Sequential mutation of a helical minibinder against the arsenate reductase ArsC

The target was ArsC, an arsenate reductase, an enzyme that converts arsenate to arsenite; the chain used may be one domain of it. The binder was a minibinder of 94 residues. None of the proteins described here was made or tested: structures and outcomes alike were computed, and every binding effect is a prediction.

Target sequence: MKNLYHVLFICTENAARSQMAEALLNHLGQGRFKAYSAGSQPVAQVNPMAIQALEHAHIPHQGLRSKSWDEFAQPGAPEMDLVFTLCDRAAGETCPAWPGMPTLAHWNIEHPDSGSDAATQQQRFNHTLAILRHRLDLLLALPSEKLDHLALKQHITQTQA

Starting design: SLEELLRRFLRKEGLSDDNFDDLFGDAEFFVELFDAVDEDGNGDVDSPDFDRLLNAMVKIVFDMYKLEIDSEEKLQDFKRDLKEFLVEFYRARQ

A model of the two together, with the target as the first chain:
Amino acid sequence: MKNLYHVLFICTENAARSQMAEALLNHLGQGRFKAYSAGSQPVAQVNPMAIQALEHAHIPHQGLRSKSWDEFAQPGAPEMDLVFTLCDRAAGETCPAWPGMPTLAHWNIEHPDSGSDAATQQQRFNHTLAILRHRLDLLLALPSEKLDHLALKQHITQTQA
Amino acid sequence: SLEELLRRFLRKEGLSDDNFDDLFGDAEFFVELFDAVDEDGNGDVDSPDFDRLLNAMVKIVFDMYKLEIDSEEKLQDFKRDLKEFLVEFYRARQ
């Protein structure tokens, strides 16, 4: 059995949704999980409202940065056990598909960064954090034996079809 | 579909399904979780691992709807009802 599961969260910009998922899982899954995040089209900085949502929830966020998923395809990069994508299907967002490994699941998560006023927009970020927490609580409910089977299934699917 | 069964469960319990996607996300994620806990494919929904997953789902619903657990009997009734709907989905996949 593995002692640590490596999990990659991907969204388009790696500015909010995947950053919050990374921070949540590293905090809630400490000792069992190591989480990472990346984007297909990364941006200059993590969204400050995502950082503020994490601070309000007392979730550590040091070291978060928006980065390209190419970093995880480099030699010496950690090998992922599970990959998730996050996209807003109702808004017509194409879910990014990382070529390095098949996605276990893509989560339909509304993009919190709409054109609303600042107070309403911060509430959307806080809501997104809560939704991500619920998804992660389901993953965290699995014992290591079942996580091993999920990770093995993903590796088999990754091999040439 | 799992989504349809879960929405029907919520309505039967008198809960709005307006925010269904917020609660349970994509059915494909749930299918992967169920497959992981039922690795034999034998439909054993009484296993401790299935029970652990079911407990997590119940807690999510209670948190989202701010439901109070005022008795162990009420909690077990709610959990049993959810389990029955999930059994329908699982058996339809056989």

In its modelled complex, the starting design laid helix 2, the loop after it and helix 3 against the target's helical region from His127 to Leu150. Greasy binder residues, among them Phe29, Leu33 and Ile60, gathered around the target's Leu138. Acidic ones faced its basic side chains: Glu32 and Asp35 paired with Lys153, Glu39 and Asp49 with Lys146, and Asp26 with Arg89. Each mutant below is compared with the parent, the best-ranked design up to that point.

The first mutant, D21Y/E32R, changed two positions on helix 2. Asp21 had bonded to the target's Arg135 through its backbone, while Glu32 had touched Leu104 and formed a salt bridge with Lys153. The double mutant ranked lower, and the starting design remained the parent. Tyr21 kept the backbone bond. Arg32 bonded to Gln154 and to the backbone of Leu104, but the salt bridge was gone, and a positive side chain near Lys153 is a plausible cause of the loss.

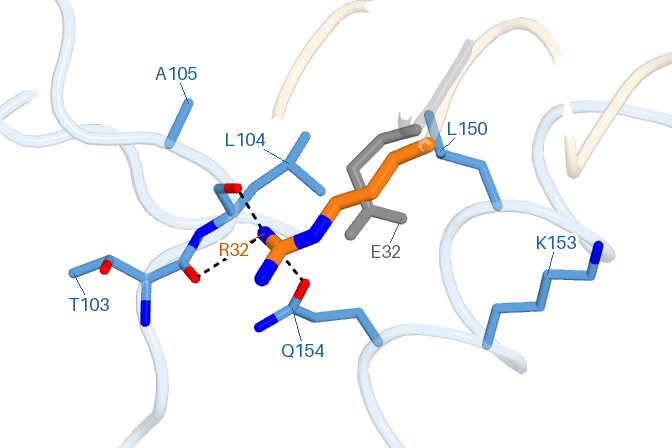
Close-up of E32R with the target's Leu104, Lys153 and Gln154 among the residues drawn; the old side chain is gray, the new one orange and the target blue. The close-ups each come from a single predicted structure, whose polar contacts are dashed; only those that persist from model to model count as bonds in the text.

F29M/E39L came next. Phe29, midway along helix 2, had lain against Phe84, Ala105, Trp107, Arg135 and Leu138 of the target; Glu39, in the loop after that helix, had held Lys146 by a salt bridge and His149 by a hydrogen bond. The mutant was predicted to bind much worse, so neither mutation was kept. Met29 reached only Ala105 and Trp107. Leu39 still lay against Lys146 and His149, but without a charge to offer the lysine, which may have contributed.

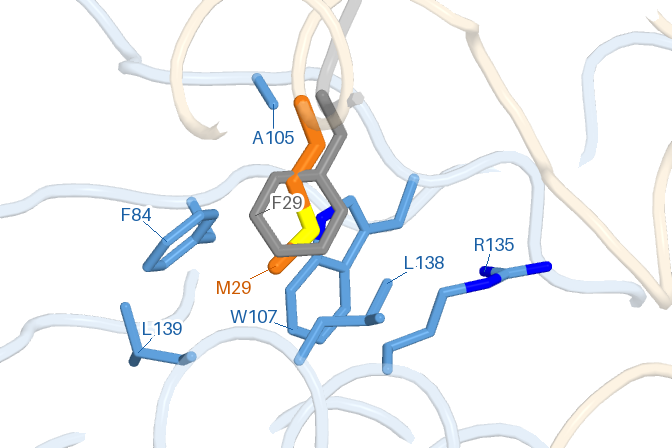
Close-up of F29M, with the target's Phe84, Ala105, Trp107, Arg135 and Leu138 among the residues drawn.

In L33A/I60L, the mutations fell on helices 2 and 3. Leu33 had rested on the target's Leu138 and Leu142, and Ile60 on His134 and Leu138. Predicted binding was strongly reduced, and the parent stood. Ala33 only grazed Leu142, while Leu60 moved to His134 and Arg135. Asp22 and Asp26 both gained salt bridges with Arg135, yet these did not rescue the mutant. The small alanine probably gave up too much greasy contact.

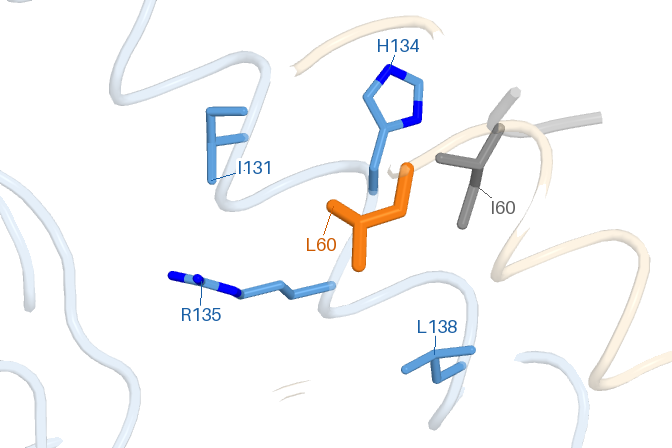
Close-up of I60L, with the target's Ile131, His134, Arg135 and Leu138 drawn.

The mutant E28L/F29V altered neighbours on helix 2. Glu28 had made only slight contact with the target's His106; Phe29 had the broad contacts already described. This mutant was predicted to bind better and became the parent, carrying both mutations forward. The binder shifted on the target. Val29 lay against Trp107, Arg135 and Leu138, Leu28 had no lasting contact, and Asp26 now paired with Arg135. The smaller valine may have permitted this new fit, although the two mutations were not separated.

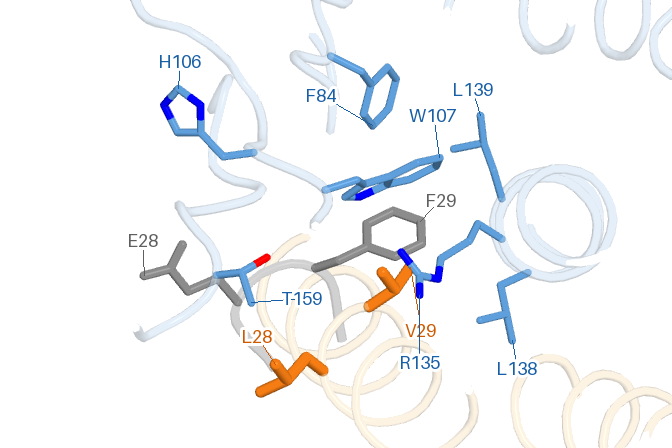
Close-up of E28L and F29V, with the target's His106, Trp107, Arg135 and Leu138 among the residues drawn.

G41E changed a loop residue that did not touch the target. The mutation was predicted to be very harmful, and Gly41 was retained. Glu41 had no target contact either, but the binder was placed differently. Contacts at the site therefore do not explain the result; one possibility is that the loop relied on the backbone freedom peculiar to glycine.

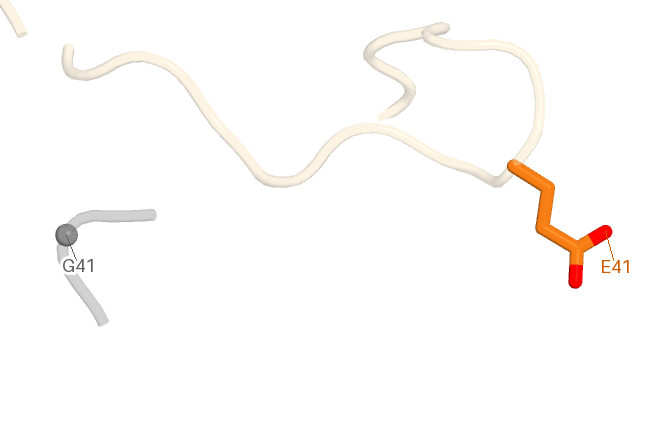
Close-up of G41E, with the old binder laid onto the new pose and no target residue near enough to be drawn.

Next door in the same loop, D40E replaced one acid with another that is longer by one carbon. Asp40 had no steady contact with the target. The mutation was predicted to be helpful, and the parent now carried E28L, F29V and D40E. Glu40 touched nothing on the target itself. Elsewhere, Ala36 gained a backbone hydrogen bond to His149 and contact with Lys153, while Leu33 lost Leu142. How the loop mutation brought this about is not clear from the contacts.

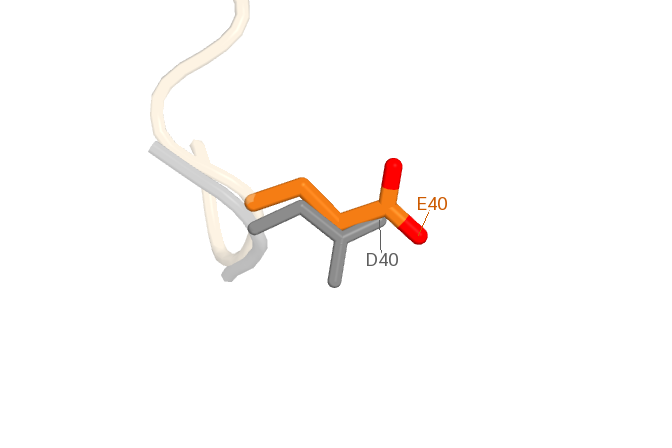
Close-up of D40E, with no target residue near enough to be drawn.

M57R was a single mutation on helix 3, where Met57 had rested on the target's Leu138. It is expected to reduce affinity, and the parent was unchanged. Arg57 barely met Leu138, and nearby Ala56 lost its contact with the same leucine, though Phe30 gained one. A charged side chain is likely a poor match for this greasy spot.

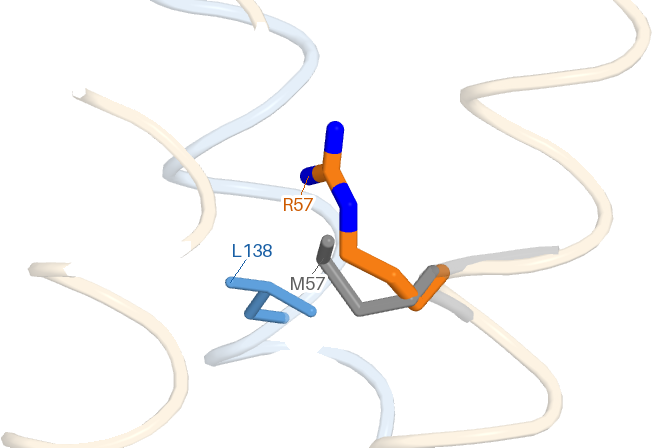
Close-up of M57R, with the target's Leu138 drawn.

F30I/L33I placed two isoleucines on helix 2. Phe30 had made marginal contact with the target's Leu138, and Leu33 had lain against Leu138 and Leu139. The mutant ranked much lower and was dropped. Ile30 had no steady partner, Ile33 met Leu138 and Leu142, and the backbone bond from Ala36 to His149 disappeared. Since isoleucine is as greasy as leucine, side-chain shape may matter here as well as greasiness.

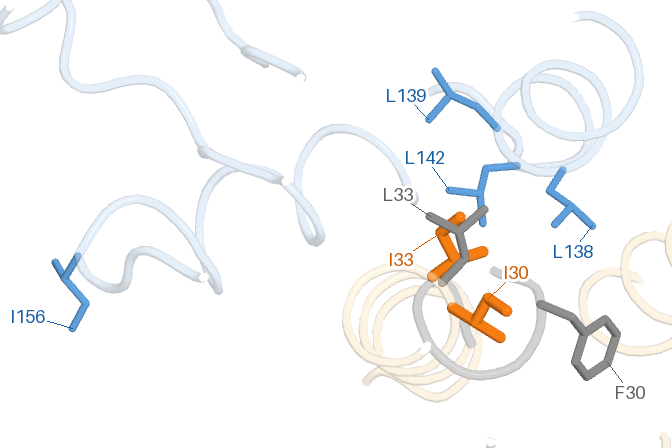
Close-up of F30I and L33I, with the target's Leu138, Leu139, Leu142 and Ile156 drawn.

The mutant A36D/A56I enlarged two alanines. Ala36, near the end of helix 2, had its backbone bond to His149 and lay beside Lys153; Ala56, on helix 3, touched Leu138. Predicted binding was reduced, so both alanines stayed. Asp36 had no lasting target contact, despite the lysine nearby, and Ile56 touched Asp137 and Leu138. The binder shifted and Glu39 lost its salt bridge with Lys146, perhaps because the added bulk disturbed the fit.

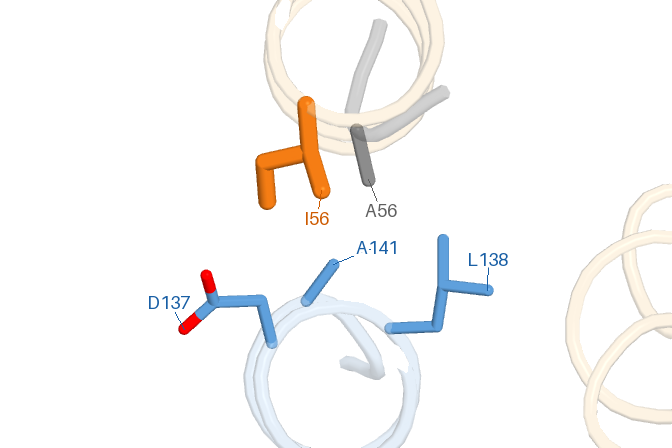
Close-up of A56I, with the target's Asp137, Leu138 and Ala141 drawn.

G25D/E32Y returned to helix 2. Gly25 had brushed the target's Arg135, while Glu32, in the current parent, bonded to Trp107 and lay against Ile156 and Gln158. The mutant was predicted to bind worse, and the parent held. Asp25 did form a salt bridge with Arg135, but Tyr32 only skimmed Thr103 and Ala105. The new charge pair apparently did not make up for what was lost, including both of Ala36's contacts.

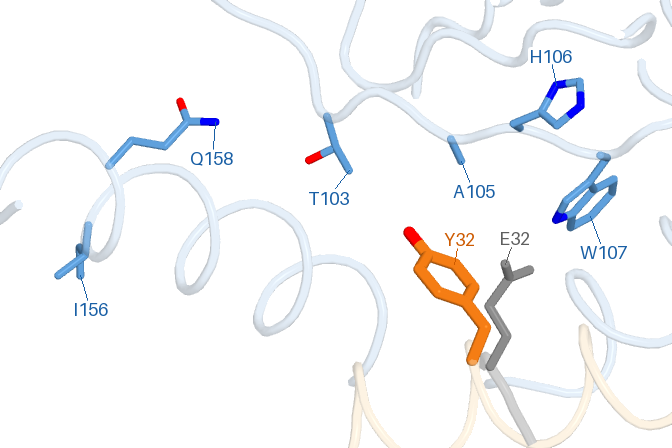
Close-up of E32Y, with the target's Thr103, Ala105, Trp107, Ile156 and Gln158 among the residues drawn.

E32D/L53Y shortened the acid at position 32 and placed an aromatic ring on helix 3, where Leu53 had rested on the target's Leu138 and Leu142. A large reduction in affinity is expected, and neither mutation was adopted. Asp32 kept only a backbone hydrogen bond, to Lys153. Tyr53 still met both leucines, but the binder shifted and Glu39 lost its salt bridge. The shorter acid may have been unable to replace Glu32's contacts; the tyrosine's share is unknown.

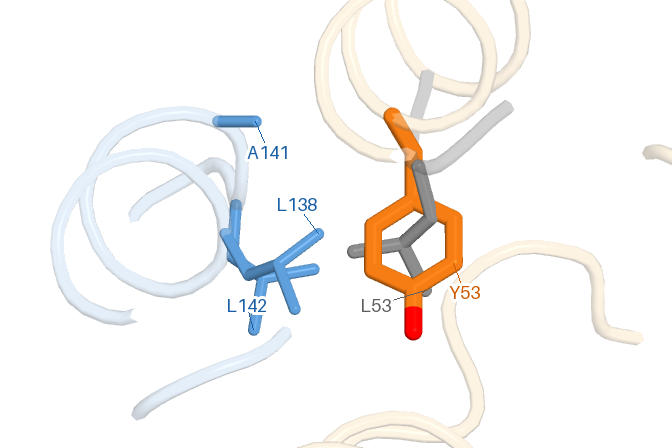
Close-up of L53Y, with the target's Leu138, Ala141 and Leu142 drawn.

A36Q tested position 36 alone, where Ala36 contacted His149 through its backbone and lay beside Lys153. The mutation was predicted to be very harmful, and Ala36 remained. The modelling gave no trustworthy placement of this mutant, so its contacts cannot be compared. Glutamine is much larger than alanine, and its size may be the problem.

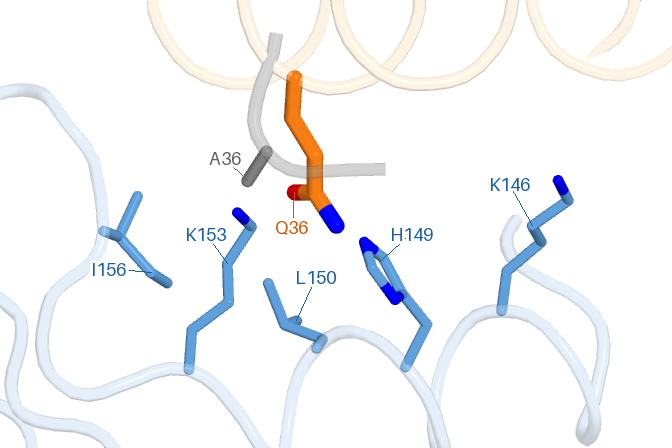
Close-up of A36Q, laid onto the earlier design's pose, with the target's Lys146, His149, Leu150, Lys153 and Ile156 drawn.

D49N was a subtle single mutation on helix 3. Asp49 had lain against the target's Lys146 and formed a salt bridge with it. The mutant nevertheless ranked far lower, and the parent kept its aspartate. Asn49 still touched Lys146, but the salt bridge was gone. Because asparagine is close to aspartate in size but neutral, the missing charge is the likeliest reason.

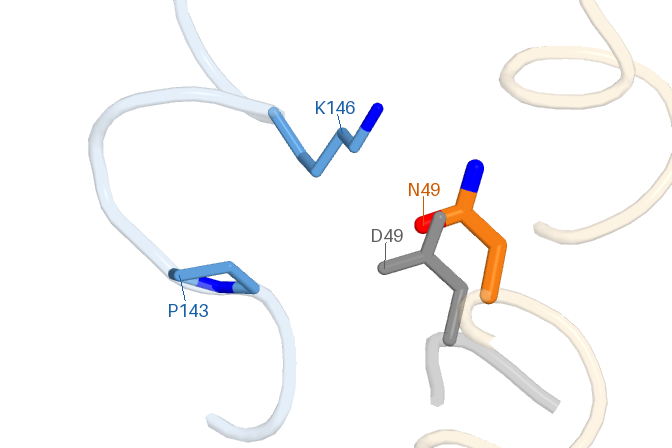
Close-up of D49N, with the target's Pro143 and Lys146 drawn.

L33I/E39A combined the isoleucine seen earlier at position 33 with the removal of Glu39, which had paired with the target's Lys146 and rested on His149. Predicted binding was much worse, and the parent persisted. Ile33 again met Leu138 and Leu142, whereas Ala39 hardly reached Lys146. The binder shifted, and Asp26 lost its salt bridge with Arg135. Alanine cannot supply the charge that glutamate offered Lys146, which may be part of the cause.

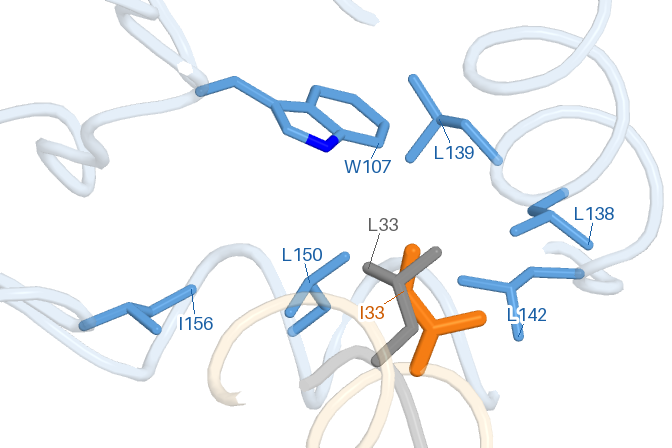
Close-up of L33I, with the target's Trp107, Leu138, Leu139 and Leu142 among the residues drawn.

V29T isolated position 29, where Val29 had lain against the target's Trp107, Arg135 and Leu138. The mutation was predicted to be harmful, and valine was kept. Thr29 retained Arg135 and Leu138 but lost Trp107, and Glu39 exchanged its salt bridge with Lys146 for a hydrogen bond to His149. Threonine is similar in size to valine but more polar, which probably suits this greasy contact less well.

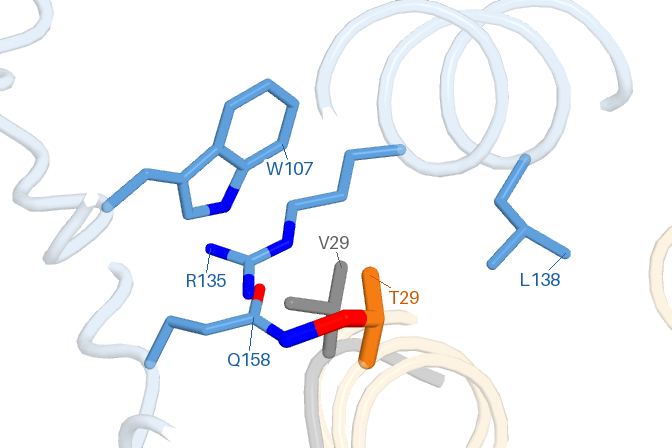
Close-up of V29T, with the target's Trp107, Arg135, Leu138 and Gln158 drawn.

E39D/M57I shortened the loop acid and changed the methionine that rested on the target's Leu138. The mutant was expected to bind much worse, and both mutations were set aside. Asp39 kept the salt bridge with Lys146 but lost His149; Ile57 barely touched Leu138, and both of Ala36's contacts vanished. The shorter acid and the altered greasy side chain may each have played a part.

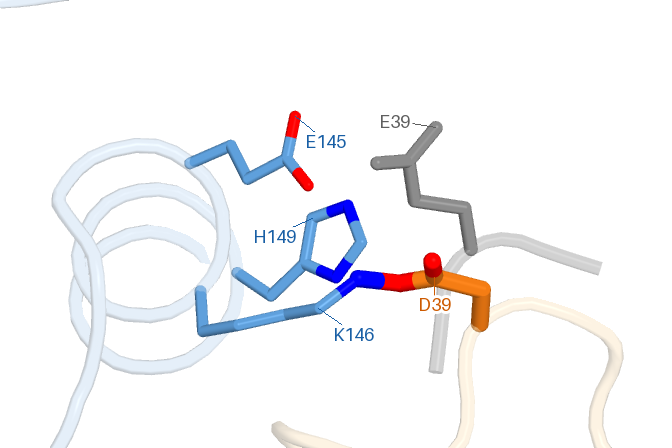
Close-up of E39D, with the old binder laid onto the new pose and the target's Glu145, Lys146 and His149 drawn.

The best design overall was therefore the starting protein with E28L, F29V and D40E, predicted to bind far better than the original.

Final design: SLEELLRRFLRKEGLSDDNFDDLFGDALVFVELFDAVDEEGNGDVDSPDFDRLLNAMVKIVFDMYKLEIDSEEKLQDFKRDLKEFLVEFYRARQ

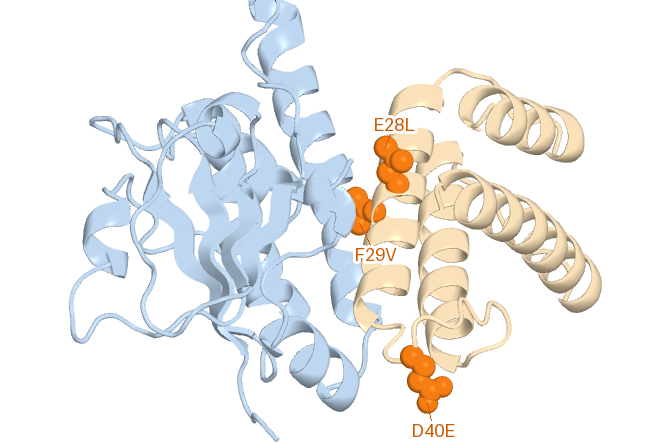
The whole final complex, with the target in pale blue, the binder in pale orange and the side chains that differ from the start as orange spheres.

Taken together, the predictions favor a binder that offers this target a greasy strip flanked by well-placed acids. The strip faces Leu138, Leu139 and Leu142. Leucine at position 33 was preferred to alanine or isoleucine, though always in double mutants. Methionine at 57 was preferred to arginine, and perhaps to isoleucine. At 29, valine was favored over threonine in a direct comparison; its advantage over phenylalanine came together with E28L.

Around the strip, Lys146 calls for negative charge. Asp49 has the clearest support, since neutral asparagine alone was predicted to be very harmful. Glutamate also seems best at 39 and 32, where every replacement ranked lower, but always alongside another mutation. Asp22, Asp26 and Asp63, facing His127, Arg135 and His134, complete the modelled polar contacts, although none was itself mutated.

Position 36 favors a small alanine beside His149 and Lys153. What the predictions advise against is bulk there, charge or added polarity in the greasy strip, and loss of the acids facing Lys146. An extra salt bridge is no guarantee of improvement, as G25D/E32Y showed. Nor should the loop be ignored: glycine at 41 and glutamate at 40 were favored although neither touched the target.